Engineer: How does a helical binder grip a site made mostly of loops, where aromatic rings lie among polar side chains and backbone groups that need hydrogen-bond partners? The target is a phytocyanin domain-containing protein from Liliopsida, and the design is an 81-residue minibinder.

Target sequence: MKKLILVVIWGTFLTGGQQRSAAVEHIVGNSTWTIPASNSYYNDWARNTTFLVGDDLVFKFETGFYDMIQVSREEYEGCRYENPYRSFVIGPAKITFREEGTFYYLCSFGNYCSLGMNFYVYVQA

Starting binder: QNLSAEEIDELLKEAKAEHRAAMAINHILRAASKKGGSREIDEAIEETENIMTALMLAIIPLRKKRKELDDDDDDDDDDDQ

Backbone model:
């Protein structure tokens, strides 16, 4: 514990300020994954957050009441999910960003996507 | 509103069971729609989705209130342990 903390501190001095010493876990929306009060809630959260390769994205939800589907940009824009890249049906769900890019997420239940259960993230190297 | 934790738990249990049932019906209707839809099937799909949404919009504030009751009880006594 103490040995690891010291290594992290000294590593920061040697590698500069570009890299963080540990992966950041981002709680989607800083709360539970649910129907938001505002349609823009999750995208506002995402635009105010920096995502780097190696970071984690955590979706807190009760299994059976929500899901999380990673989709293409075109499907995201139409709240469609016929050809998902990933499907997360058991909550809580955790994703690690392996590459830079833009990634699109939505809930497939009922009309929840159109009610604001959707967002996209920009992930930087 | 001054619902007890037990009353909230019972309401949540009932609302969650109804949400599960509406979702199961919605799943069946969507499968039927793929095999050969009708206006009646499409209307029933929309109705089940409206029911699911109404139930979730009731569940959300009940969950929030239930968590507030837990946070008040636990946080007040944290220093005693």
């Amino acid at each position: 514990m103490k040995k690891l903390i010291l290594v992290v501190i000294w590593g920061t001095f040697l590698t500069g300020g570009q890299q963080r010493s540990a992966a950041v876990e981002h709680i989607v929306g800083n709360s539970t994954w649910t129907i938001p009060a505002s349609n823009s809630y999750y995208n506002d959260w995402a635009r105010n957050t920096t995502f780097l390769v190696g970071d984690d994205l955590v979706f807190k939800f009760e299994t059976g009441f929500y899901d999380m589907i990673q989709v293409s940009r075109e499907e995201y824009e139409g709240c469609r999910y016929e050809n998902p890249y990933r499907s997360f049906v058991i909550g809580p769900a955790k994703i690690t960003f392996r590459e830079e890019g833009t990634f699109y997420y939505l809930c497939s239940f009922g009309n929840y996507c159109s009610l604001g259960m959707n967002f996209y993230v920009y992930v930087q190297a | 509103q001054n619902l007890s934790a037990e009353e909230i738990d019972e309401l949540l249990k009932e609302a969650k069971a109804e949400h599960r049932a509406a979702m199961a019906i919605n799943h069946i209707l969507r499968a039927a729609s793929k095999k050969g839809g009708s206006r009646e099937i499409d209307e029933a799909i929309e109705e089940t989705e409206n029911i699911m949404t109404a139930l979730m919009l009731a569940i959300i504030p009940l969950r929030k209130k239930r968590k507030e009751l837990d946070d008040d009880d636990d946080d007040d006594d944290d220093d005693d342990q």

Analyst: It has to suit both kinds of surface at once. None of these binders has been made or tested, so every structure and outcome is a prediction. Each candidate mutates the reference, meaning the best binder so far.

Engineer: Met56, on the binder's second helix, rests against target Ile35, Phe65, Tyr66 and Tyr112. Would Met56→Gln be expected to bind less well than the reference?

Analyst: Yes, weaker binding is predicted. Glutamine hydrogen-bonds to the target's Tyr66 and Phe65 backbone but stops packing against Phe65. Those bonds probably do not repay burying an amide in greasy surroundings.

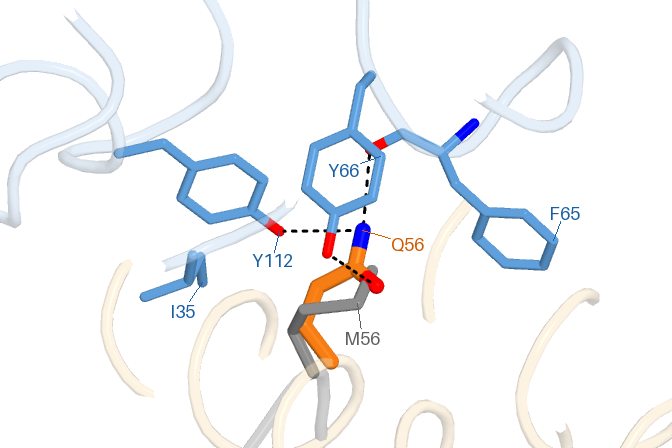
Met56→Gln beside target Ile35, Phe65, Tyr66 and Tyr112, with the old side chain gray, the new one orange and target residues blue. Each close-up shows one of several predicted models, with close polar atoms joined by dashes; only those that persist from model to model count as bonds in the text.

Engineer: Nearby, binder Met52 hydrogen-bonds through its backbone to target Tyr112. Does Met52→Trp undermine the reference?

Analyst: Yes, severely, in the prediction. No reliable binding pose emerges, perhaps because the rigid indole cannot fit where the backbone comes so close.

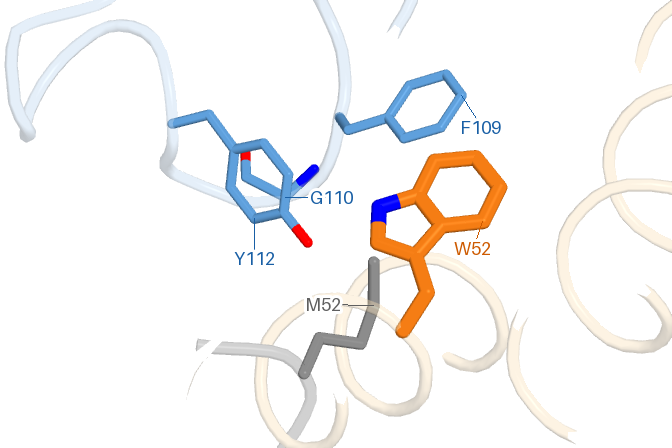
Met52→Trp with target Phe109, Gly110 and Tyr112.

Engineer: Asn26, on the binder's first helix, has no lasting target contact. Does Asn26→Lys reduce predicted affinity?

Analyst: No, predicted affinity increases, and this becomes the reference. Lysine hydrogen-bonds to the backbone of target Ser108, probably thanks to its longer reach. Binder His19 gains contact with target Phe109, binder Glu49 bonds to the target's Gly110 backbone, and binder Asn50 replaces Thr53 as the partner of target Asn111.

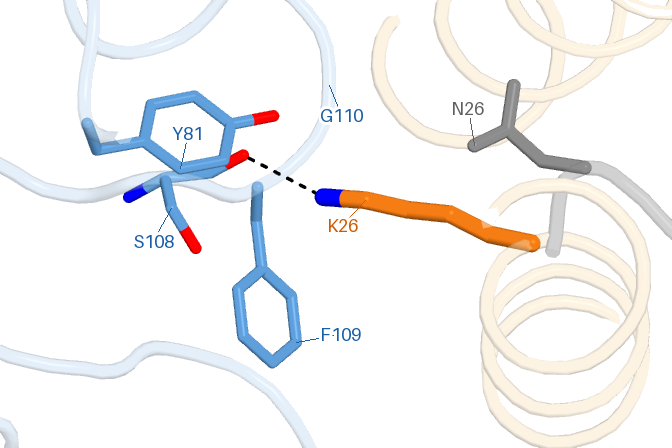
Asn26→Lys with target Tyr81, Ser108, Phe109 and Gly110.

Engineer: Binder Lys16, on the first helix, forms a salt bridge with target Glu62 and leans on target Phe65. Would one expect Lys16→Leu to bind less well?

Analyst: Yes, much weaker binding is expected. Leucine keeps the ring contact but loses the salt bridge, and binder Arg20 leaves that ring as binder Arg63 meets it. The charge seems to matter here.

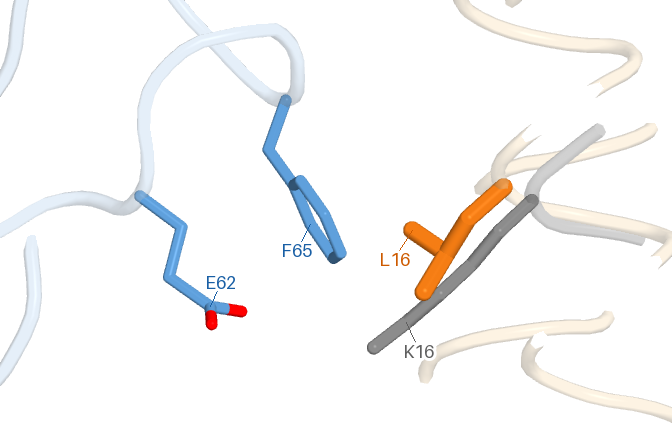
Lys16→Leu with target Glu62 and Phe65.

Engineer: One turn along, binder Arg20 also lies against target Phe65. Does Arg20→Ala undercut what the reference does well?

Analyst: Yes, it is predicted to. Alanine loses the contact, presumably for lack of reach. Contacts shift elsewhere, but even a new salt bridge from binder Arg30 to target Glu82 does not compensate.

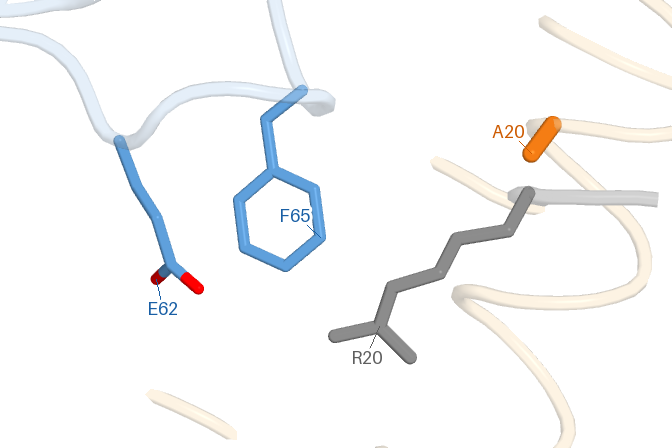
Arg20→Ala with target Glu62 and Phe65.

Engineer: From the second helix, binder Arg63 also forms a salt bridge with target Glu62. Does Arg63→Pro lower computed affinity?

Analyst: Yes, computed affinity falls. The bridge disappears, and proline may also disturb the helix, so either could be responsible.

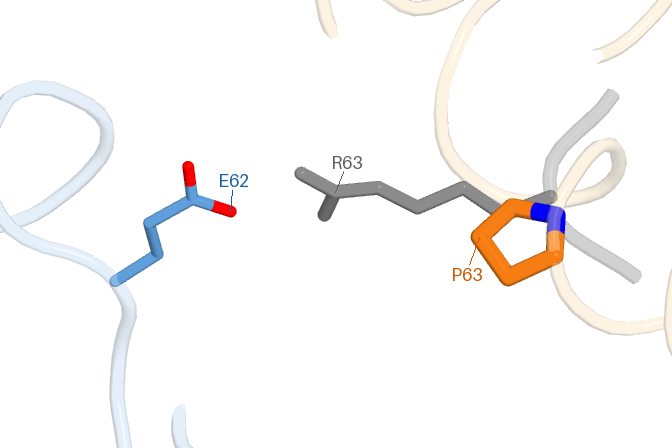
Arg63→Pro with target Glu62.

Engineer: Binder Leu57, on the same helix, touches target Ile35. Would Leu57→Asp be expected to bind less well?

Analyst: Yes, far weaker binding is predicted, with no dependable pose. A carboxylate probably pays heavily for shedding water beside a hydrocarbon side chain.

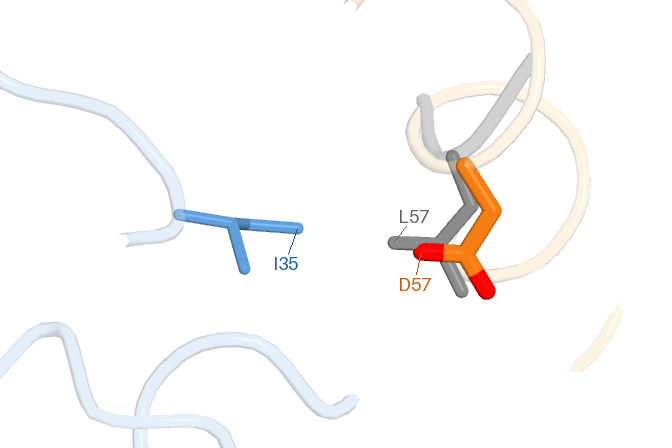
Leu57→Asp near target Ile35, with the variant laid onto the earlier design's pose.

Engineer: Asp77 sits in a binder loop without a stable target contact. Does Asp77→Leu undermine the reference?

Analyst: No, it is predicted to keep pace, and the reference stays. Leucine finds no partner either, which likely explains the indifference.

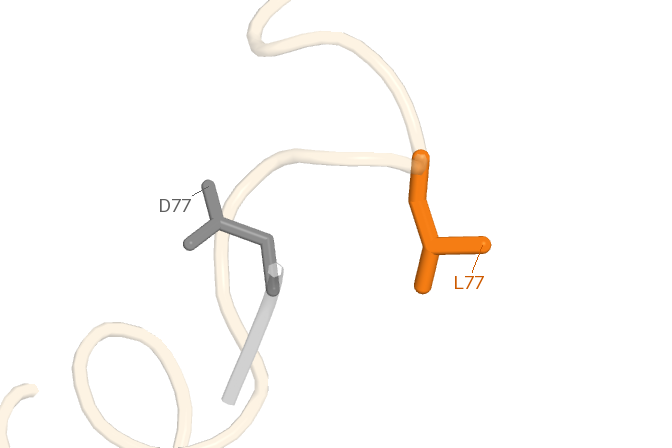
Asp77→Leu, with the old binder laid onto the new pose and no target residue close enough to draw.

Engineer: Binder Arg30, on the first helix, packs and hydrogen-bonds with target Tyr81. Binder Asn50 bonds to target Asn111, and binder Met56 occupies the hydrophobic patch. Do Arg30→Phe, Asn50→His and Met56→Ala together reduce predicted affinity?

Analyst: Yes, predicted affinity drops sharply, and the pose becomes uncertain. Alanine could leave the patch unfilled, but the blame cannot be assigned to one mutation.

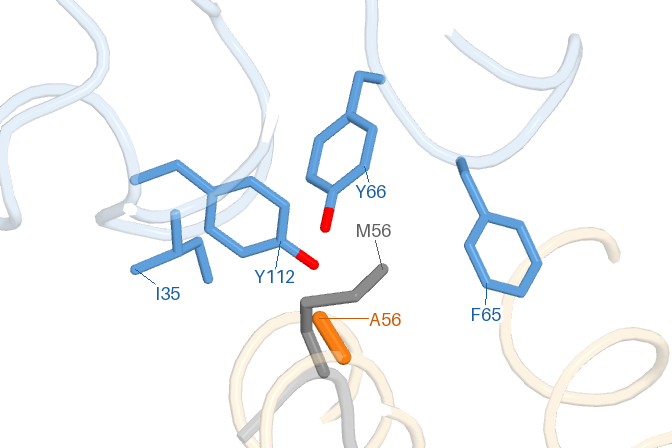
Met56→Ala with target Ile35, Phe65, Tyr66 and Tyr112.

Engineer: Binder Glu49, on the second helix, lies against target Gly110 and bonds to its backbone. Would one expect Glu49→Tyr to bind less well?

Analyst: Yes, much weaker binding is expected. Tyrosine still touches the glycine but trades the backbone bond for one to target Tyr81, while packing around target Phe65 rearranges. Its bulk may nudge the binder out of position.

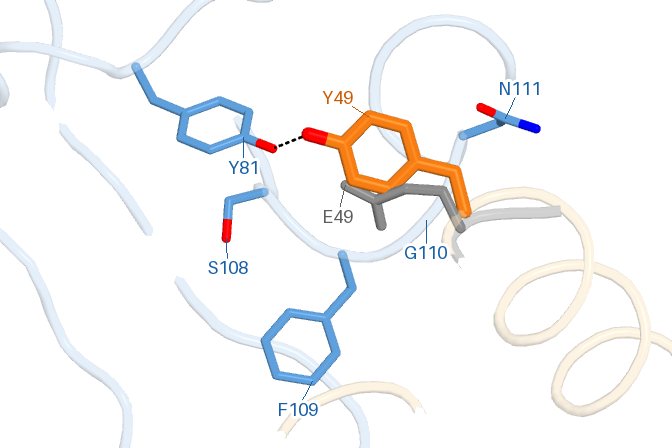
Glu49→Tyr with target Tyr81, Ser108, Phe109, Gly110 and Asn111.

Engineer: At that same contact with target Gly110, does Glu49→Asn undermine the reference?

Analyst: No, it is predicted to build on it, and becomes the new reference. Asparagine also loses the backbone bond but keeps the packing. Binder Met52 shifts from target Phe109 to Gly110, and binder Ile60 leaves target Ile35. A compact, neutral side chain may sit more comfortably against this loop.

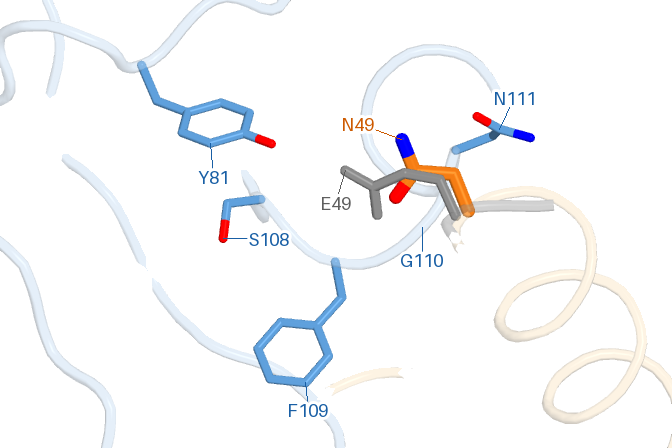
Glu49→Asn with target Tyr81, Ser108, Phe109, Gly110 and Asn111.

Engineer: Binder Ala32 and Glu43, one on each helix, lack steady target contacts, as does Asp77. Do Ala32→Met, Glu43→Ala and Asp77→Leu reduce modelled affinity?

Analyst: No, modelled affinity seems steady, probably because none of the replacements engages the target. They are not kept.

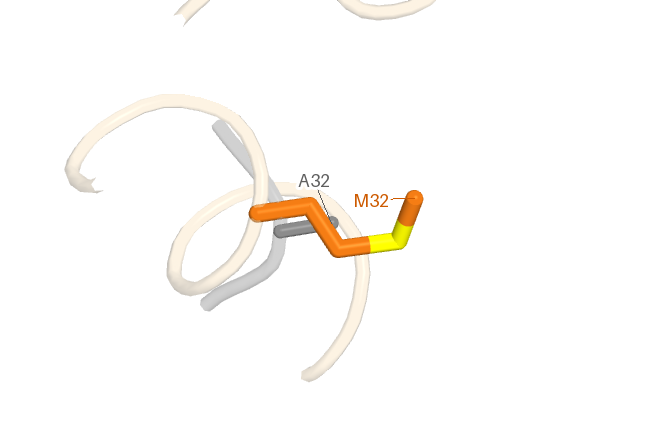
Ala32→Met, with no target residue close enough to draw.

Engineer: On the first helix, binder Met23 touches target Phe109. Binder Ile28 on that helix and Asp74 on the second have no regular target partner. Would a candidate with Met23→His, Ile28→Thr and Asp74→Ser be expected to bind less well?

Analyst: No, better binding is predicted, and all three enter the reference. Histidine keeps the ring contact, the other two stay unengaged, and binder Ile60 returns to target Ile35. Histidine may pair well with the aromatic ring, but the gain belongs to the set.

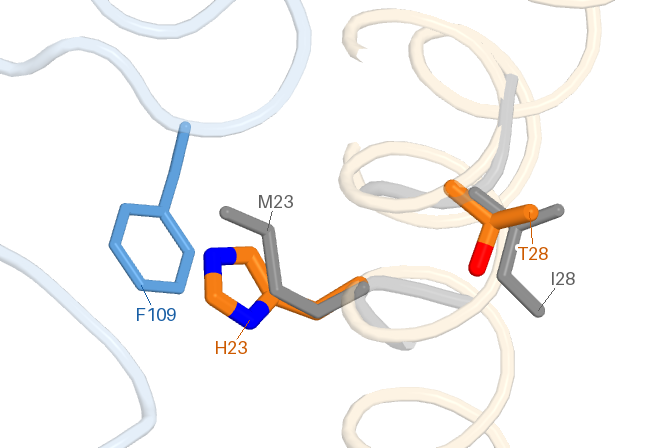
Met23→His and Ile28→Thr with target Phe109.

Engineer: Binder Asn50, Met56 and Arg63 meet the target's Asn111, hydrophobic patch and Glu62, respectively. Do Asn50→Gln, Met56→Phe and Arg63→Ser undermine that arrangement?

Analyst: Yes, the prediction is far poorer, with no trustworthy pose. A crowded patch, a displaced amide or the missing charge could each contribute.

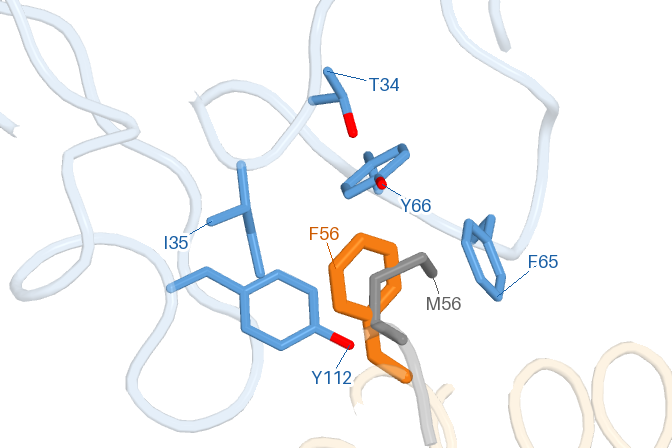
Met56→Phe with target Thr34, Ile35, Phe65, Tyr66 and Tyr112.

Engineer: Binder His27 on the first helix, Lys64 on the second and Asp77 make no persistent target contact. Do His27→Met, Lys64→Gln and Asp77→Leu lower computed affinity?

Analyst: No, computed affinity is about the same, and the reference stands. The new side chains likewise find nothing to hold.

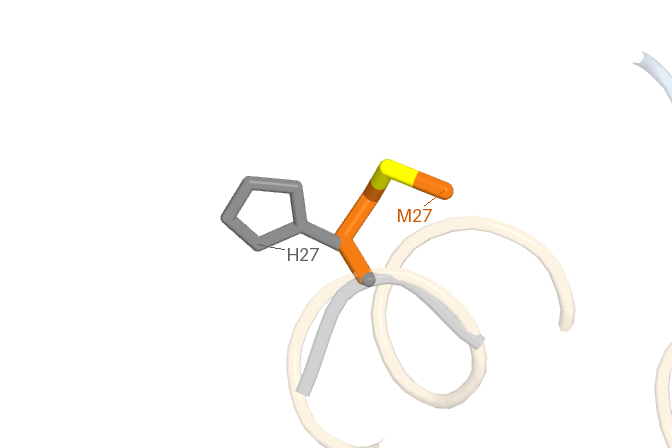
His27→Met, with no target residue near enough to show.

Engineer: Binder Ala58, on the second helix, has no settled target contact. Would one expect Ala58→Gln to bind less well?

Analyst: No, comparable binding is expected, so alanine stays. Glutamine gains no partner and probably points away from the interface.

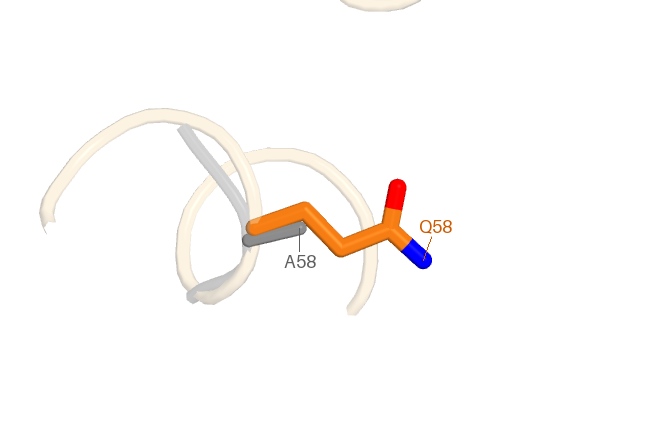
Ala58→Gln, with no target residue within drawing range.

Engineer: On the first helix, binder His19 touches target Phe65 and Phe109 and hydrogen-bonds to target Tyr112. Binder Arg20 and Arg63 meet target Phe65 and Glu62, respectively. Do His19→Tyr, Arg20→Val and Arg63→Ser undermine the reference?

Analyst: Yes, greatly, according to the prediction, and no convincing pose remains. Tyrosine may be too large, valine too short and serine unable to replace the charge, though these effects cannot be separated.

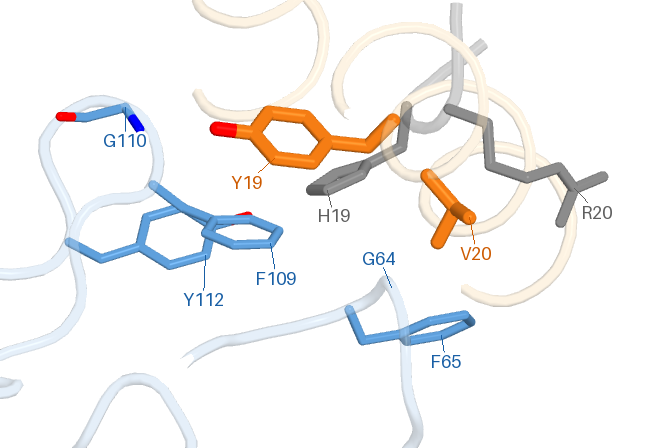
His19→Tyr and Arg20→Val with target Gly64, Phe65, Phe109, Gly110 and Tyr112.

Engineer: Which candidate is best overall?

Analyst: The one carrying Met23→His, Asn26→Lys, Ile28→Thr, Glu49→Asn and Asp74→Ser. It is predicted to bind far better than the start, with a confidently modelled interface.

Its sequence: QNLSAEEIDELLKEAKAEHRAAHAIKHTLRAASKKGGSREIDEAIEETNNIMTALMLAIIPLRKKRKELDDDDSDDDDDDQ

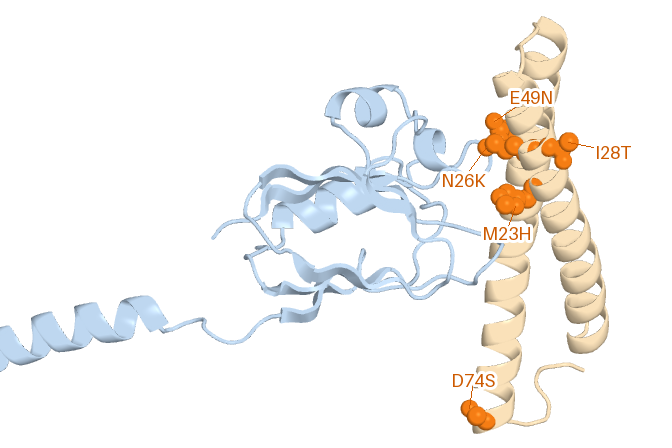
The final complex, with the target pale blue, the binder pale orange and side chains that differ from the start as orange spheres.

Engineer: What does this target want from a binder?

Analyst: The predictions favor a hydrophobic center on the second helix, with flexible Met56 among target Ile35, Phe65, Tyr66 and Tyr112, and binder Leu57 and Ile60 against target Ile35. They favor positive charges at binder positions 16 and 63 for target Glu62, and a long side chain at 20 against target Phe65. Binder His19 and His23 meet the target's aromatic rings, though neither is assessed alone.

Along the target loop from Ser108 to Asn111, they favor a long hydrogen-bond donor at binder position 26 and a compact, neutral residue at 49, while binder Asn50 and Thr53 supply further hydrogen bonds. They disfavor bulky aromatics at binder positions 49 and 52, polar or charged replacements at 56 and 57, and loss of either salt bridge. Mutations confined to positions without target contacts mostly leave predicted binding unchanged, unless the new side chain reaches a partner, as binder Lys26 does.